Target, a bacterial ABM domain-containing protein: MVIEIATIYVKEEAEVEFVTDFAKGLEVLNRQPGCQGLRWGKRVEPELAYVLEVEWTNIEDHFNFRGTEDYVTFGGFFRQYLSQPPEVVHFEPDN

Starting nanobody: EVQLVESGGGLVQPGGSLRLSCAASGRTSRTLAMAWFRQAPGQEREFVAGIIFRDGKTLYADSVRGRFTNSRDNSKNTLYLQMNSLRAEDTAVYYCAATRDYITDIDDFYWGIDYWGQGTLVTVSS

The site comprised a largely helical stretch from target Glu60 to Arg79 and a loop from Leu82 to Pro86. The binder's CDR3 covered most of it, while CDR1 met target Glu60, Asn64 and Gly67. Numbering is sequential along each chain, with no antibody scheme applied. All structures were computed, so every binding effect here is a prediction rather than a measurement. Each trial started from the best design so far, called the baseline.

## Trial 1: D101E+Y102F

In CDR3, Asp101 formed a salt bridge with target Arg66 and touched Tyr71. Binder Tyr102 lay against target Gly67, Thr68, Glu69 and Val72, hydrogen-bonding to Glu69 and, backbone to backbone, to Arg66. Predicted affinity decreased sharply, and no reliable pose emerged. The longer acid, the missing hydroxyl or both may have spoiled the fit.

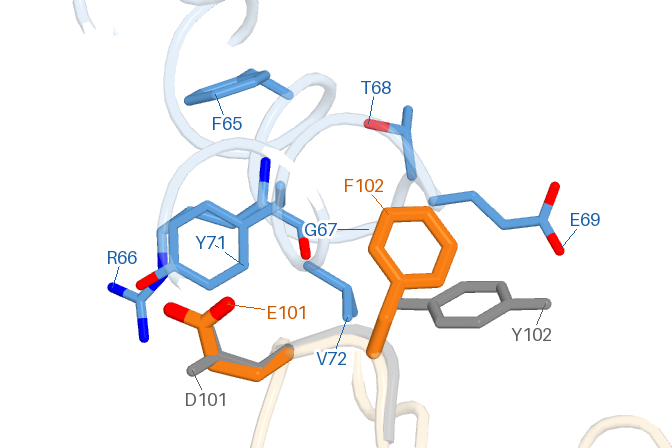
D101E+Y102F overlaid on the baseline pose, with old side chains gray, new ones orange and target residues, including Arg66, Glu69 and Tyr71, blue. In every panel, a dashed line is a polar contact in that particular model; the text follows the consensus of the predictions, so the two can differ.

## Trial 2: W111F

Trp111 in CDR3 rested against target Arg79, Leu82, Gln84, Pro85 and Pro86. With phenylalanine, predicted affinity decreased and the binder's placement became uncertain. The smaller ring probably could not span this broad patch.

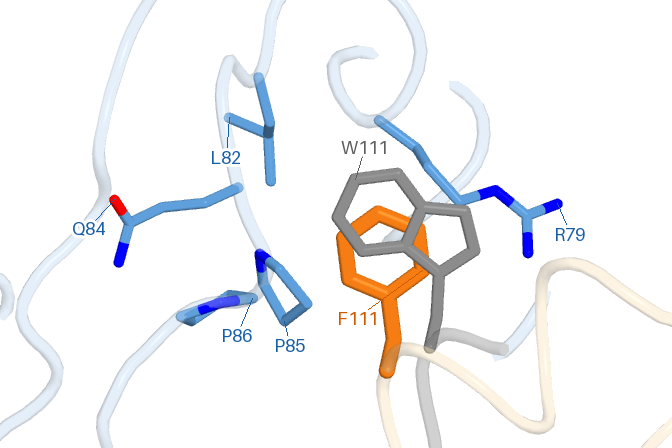
W111F beside target Arg79, Leu82, Gln84, Pro85 and Pro86.

## Trial 3: R30K

Arg30 in CDR1 made a salt bridge to target Glu60 and a hydrogen bond to Asn64. Predicted affinity increased, and R30K entered the baseline. Lysine kept only the hydrogen bond, so its contacts do not explain the gain.

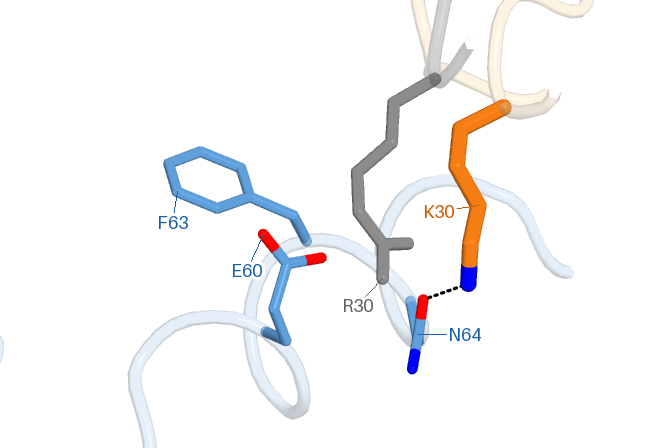
R30K near target Glu60, Phe63 and Asn64.

## Trial 4: D108E

Asp108 in CDR3 was salt-bridged to target Arg79. Lengthening it by one methylene brought a large decrease in predicted affinity, with no dependable pose. Since the charge was unchanged, geometry was the likelier problem.

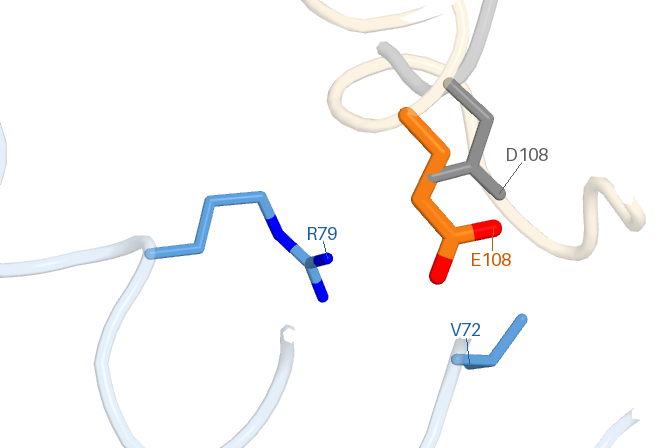
D108E with target Val72 and Arg79.

## Trial 5: Y102R+W111I

Binder Tyr102 lay along target Arg66 to Glu69, and binder Trp111 covered the patch around target Pro85. Predicted affinity decreased steeply. The complex could not be modeled with confidence, plausibly because two broad aromatic surfaces had gone at once.

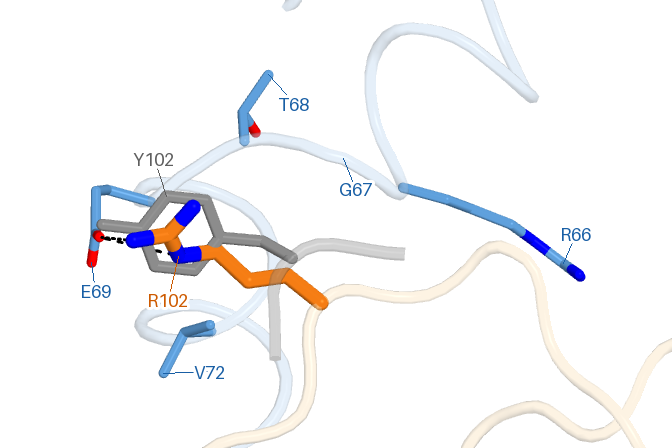
Y102R beside target Arg66 to Glu69 and Val72.

## Trial 6: T104V+D108M

In CDR3, Thr104 only grazed target Val72, while Asp108 paired with target Arg79. Predicted affinity increased, and both substitutions were kept. Val104 now packed against target Val72 and Met108 against target Tyr71, and binder Arg100 gained a hydrogen bond to target Asn64. Better nonpolar packing may have outweighed the lost salt bridge, though neither substitution was tested alone.

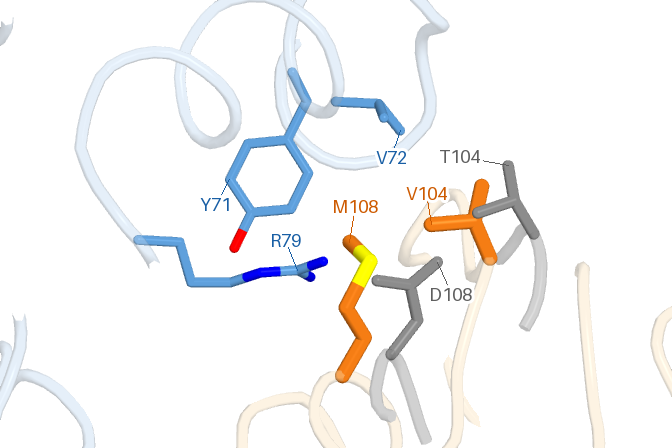
T104V+D108M with target Tyr71, Val72 and Arg79.

## Trial 7: D101P

Binder Asp101 leaned on target Arg66 and paired with its charge. Proline caused a large decrease in predicted affinity and left the pose unresolved. It removes the carboxylate and restricts the backbone, either of which could have unsettled CDR3.

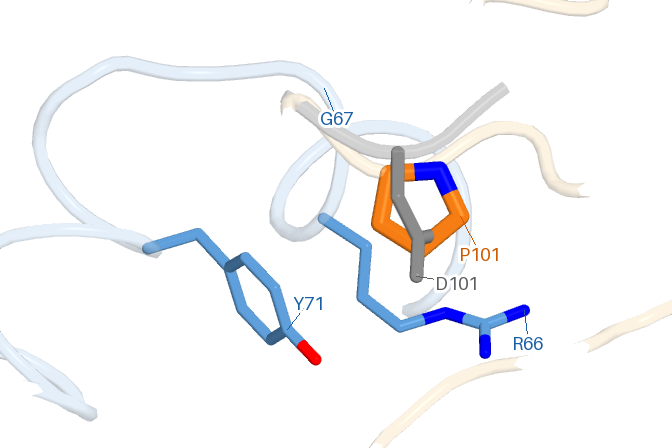
D101P near target Arg66, Gly67 and Tyr71.

## Trial 8: T31I+D55N

Neither Thr31 in CDR1 nor Asp55 in CDR2 had a consistent target contact. Predicted affinity was essentially unchanged, and the baseline stayed as it was. The replacements found no steady partners either, which probably explains the neutral result.

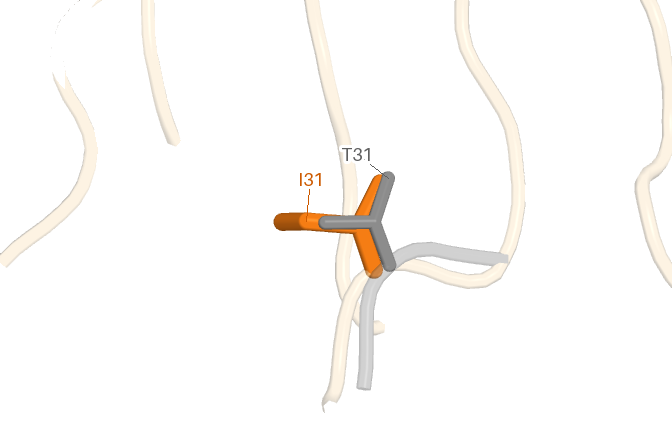
T31I, with no target residue close enough to draw.

## Trial 9: K30P+V104T

Binder Lys30 hydrogen-bonded to target Asn64, and binder Val104 sat against target Val72. Predicted affinity decreased greatly. Thr104 kept that packing and binder Trp111 gained contact with target Gln84, but Pro30 had no lasting partner and binder Arg100 also lost its bond to Asn64. Proline may have distorted CDR1, although its effect cannot be separated from the return to threonine.

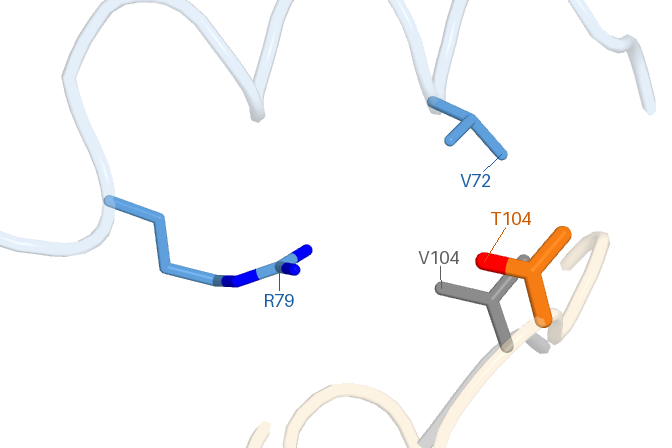
V104T with target Val72 and Arg79.

## Trial 10: D101E+D105Q

In this baseline, CDR3's Asp101 and Asp105 formed salt bridges with target Arg66 and Arg79, respectively. A large decrease in predicted affinity followed, without a trustworthy pose. Lengthening one acid and neutralizing the other may have disrupted both pairings.

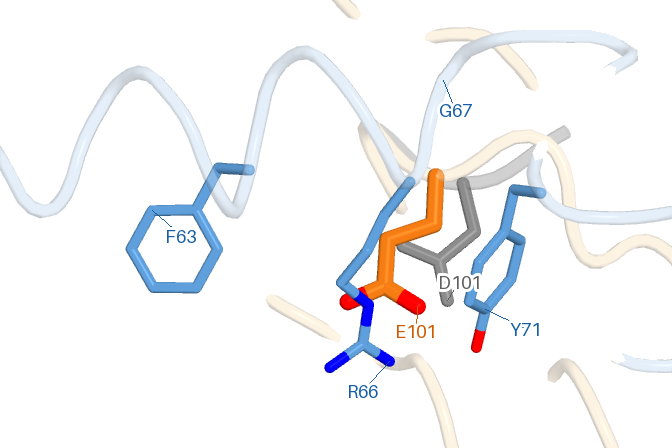
D101E overlaid on the baseline pose, near target Phe63, Arg66, Gly67 and Tyr71.

## Trial 11: Y102N+G112Y

In CDR3, Tyr102 hydrogen-bonded to target Glu69, while Gly112 just brushed target Arg66. Predicted affinity decreased sharply. Asn102 kept the backbone bond but traded target Glu69 for a hydrogen bond to Thr68's backbone, and Tyr112 met target Arg79. Despite other new contacts, including a salt bridge from binder Asp114 to target Arg66, binder Lys30 and Arg100 lost their bonds to target Asn64, and Arg100 lost its bridge to target Glu60. This suggests the loops shifted unfavorably.

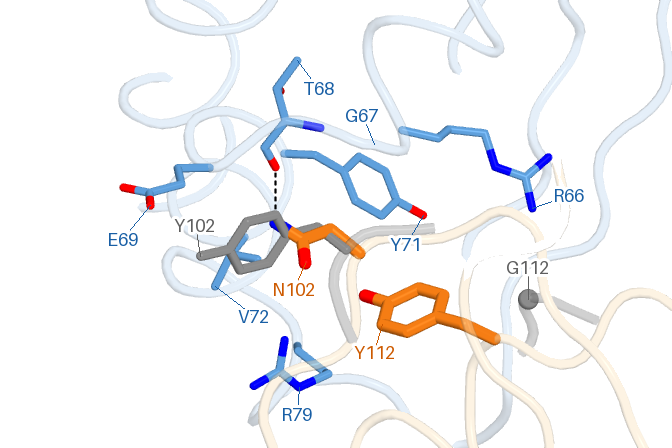
Y102N+G112Y among target residues including Arg66, Thr68, Glu69 and Arg79.

## Trial 12: L32S+M108Y

Leu32 in CDR1 covered target Gly67, and Met108 in CDR3 touched target Tyr71. The pair produced a steep decrease in predicted affinity and no settled pose. Serine may have been too small and polar to cover the glycine, or tyrosine too rigid to replace methionine.

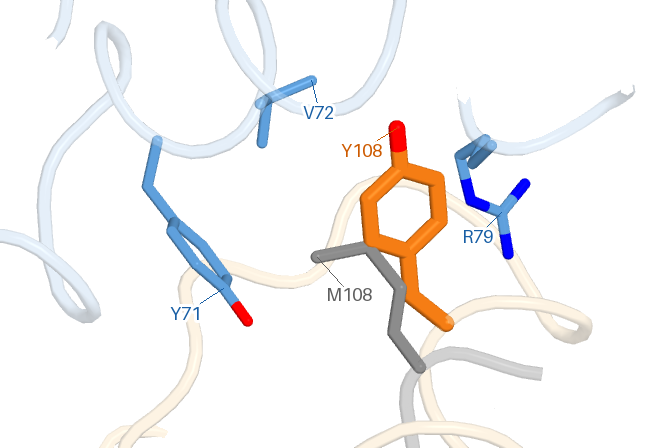
M108Y beside target Tyr71, Val72 and Arg79.

## Trial 13: S29D+Y110R

Ser29 in CDR1 and Tyr110 in CDR3 made no persistent contact with the target. Predicted affinity increased, so both substitutions were carried forward. Neither new residue engaged the target steadily, and binder Lys30 lost its hydrogen bond to target Asn64. The contacts leave this gain unexplained.

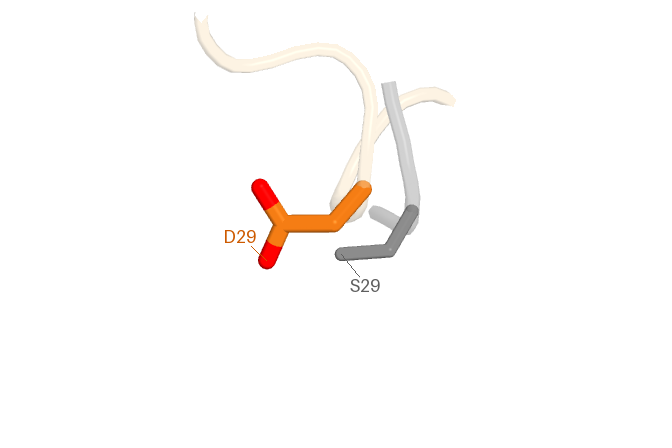
S29D, with no target residue near enough to show.

## Trial 14: Y102F+D105S

Binder Tyr102 hydrogen-bonded to target Glu69, and binder Asp105 paired with target Arg79. Predicted affinity decreased greatly, and the binding mode was uncertain. Losing the hydroxyl and the carboxylate probably removed polar anchors, in unknown shares.

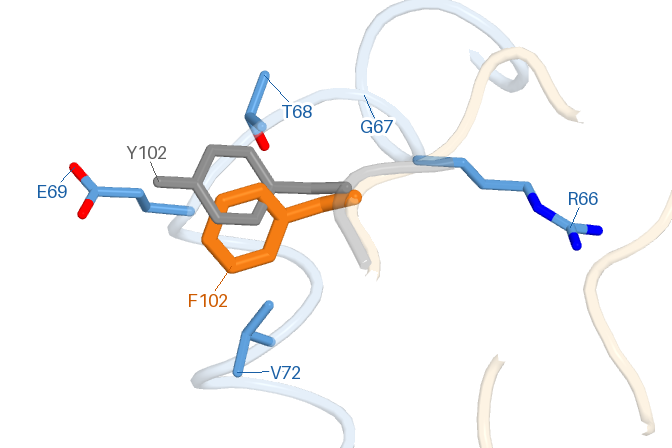
Y102F overlaid on the baseline pose, beside target Arg66 to Glu69 and Val72.

## Trial 15: R100K

Arg100 in CDR3 formed a salt bridge with target Glu60, lay against Phe63 and hydrogen-bonded to Asn64. Lysine gave a large decrease in predicted affinity and no convincing pose. Charge alone was apparently insufficient, perhaps because arginine's longer reach and flat guanidinium group can serve several partners at once.

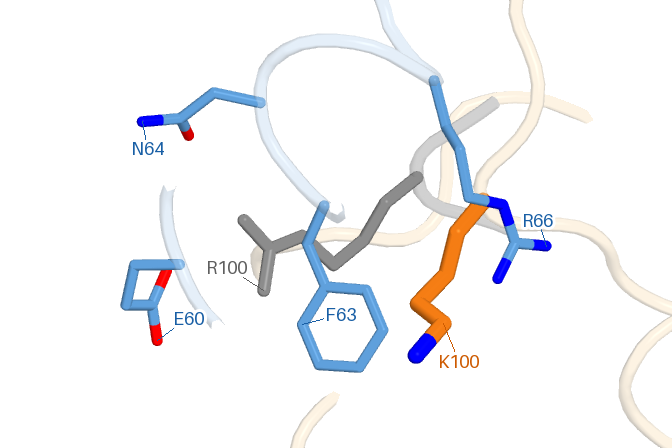
R100K with target Glu60, Phe63, Asn64 and Arg66.

## Trial 16: Y102E

Binder Tyr102 contacted target Arg66 to Glu69 and Val72. With glutamate there, predicted affinity decreased steeply. The backbone bond and most packing survived, but all contact with target Glu69 vanished. Loss of the phenol ring, perhaps compounded by repulsion between the two acids, was the likely cause.

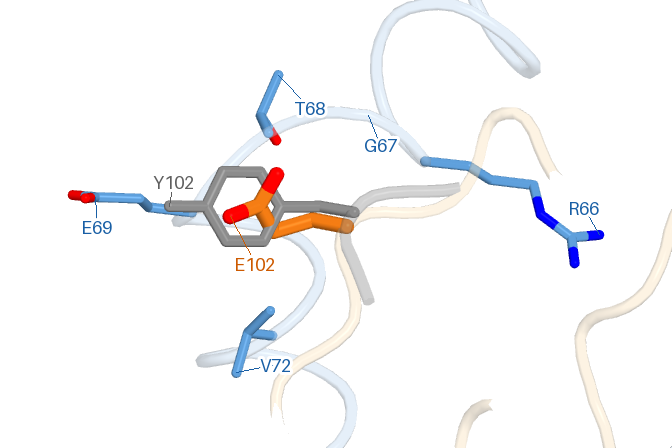
Y102E near target Arg66 to Glu69 and Val72.

## Trial 17: R100H

Binder Arg100 linked target Glu60, Phe63 and Asn64. The decrease in predicted affinity was large. Histidine lost those partners and only skimmed target Arg66 and Gly67. Being shorter and mostly neutral, it probably lacked both the reach and the charge required.

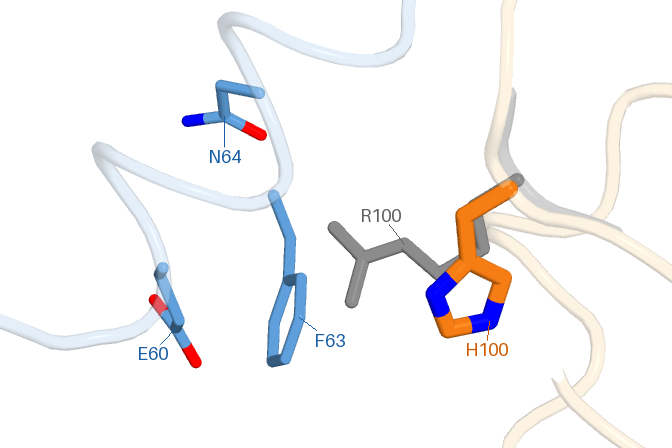
R100H with target Glu60, Phe63 and Asn64.

## Trial 18: Y102L+V104N

Binder Tyr102 hydrogen-bonded to target Glu69, and both it and binder Val104 touched target Val72. Predicted affinity decreased sharply. Leu102 kept the packing partners and backbone bond but lost the Glu69 hydrogen bond, while Asn104 hardly reached Val72. A new salt bridge from binder Arg54 to target Glu69 and a hydrogen bond from binder Asp101 to target Tyr71 apparently could not compensate.

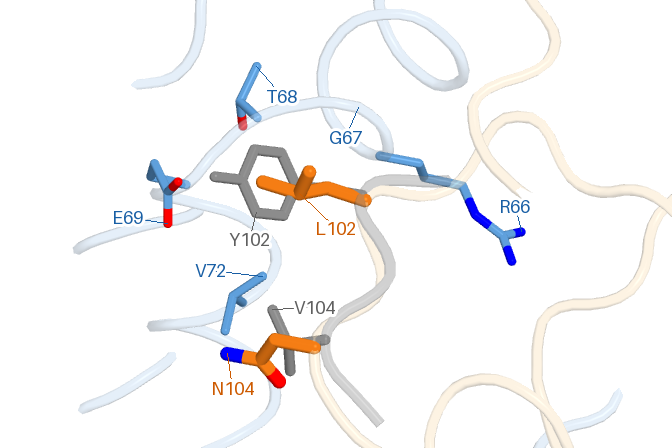
Y102L+V104N beside target Arg66 to Glu69 and Val72.

## The resulting design

The best design came from trial 13 and carried S29D+R30K+T104V+D108M+Y110R. Its predicted affinity was far above that of the start, and its interface was modeled with confidence.

Final sequence: EVQLVESGGGLVQPGGSLRLSCAASGRTDKTLAMAWFRQAPGQEREFVAGIIFRDGKTLYADSVRGRFTNSRDNSKNTLYLQMNSLRAEDTAVYYCAATRDYIVDIDMFRWGIDYWGQGTLVTVSS

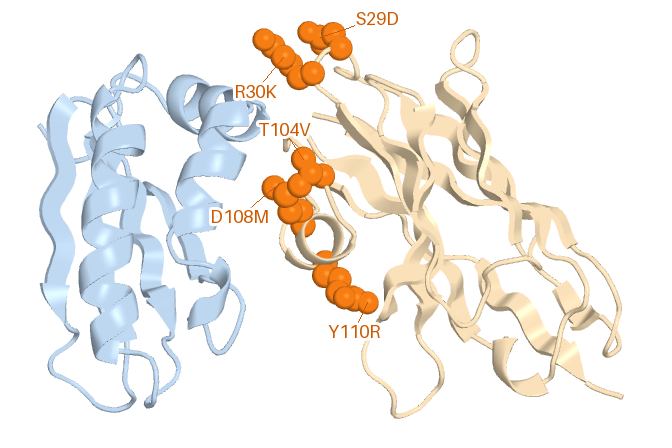
The final complex, with the target pale blue, the binder pale orange and side chains that differ from the start as orange spheres.

The predictions favored an interface carried by CDR3. Arginine at binder position 100 engaged target Glu60, Phe63 and Asn64, while aspartates at binder positions 101 and 105 paired with target Arg66 and Arg79. Binder Tyr102 combined ring packing with hydrogen bonds to target Glu69 and the Arg66 backbone.

Around these polar anchors, the models preferred nonpolar cover: binder Val104 and Met108 over the target's Tyr71 and Val72 patch, binder Trp111 across target Arg79 and the Leu82 to Pro86 loop, and binder Leu32 on target Gly67. Support for Leu32, Val104, Asp105 and Met108 came only from paired substitutions and their contacts. Binder Asp29, Lys30 and Arg110 came with predicted gains but had no clear role in the final interface.

The predictions argued against replacing binder Arg100 or Tyr102, shrinking Trp111, or placing proline at 101 and possibly 30. Keeping the charge was no safeguard, as R100K and D108E showed, so side-chain length and shape appear to matter as well.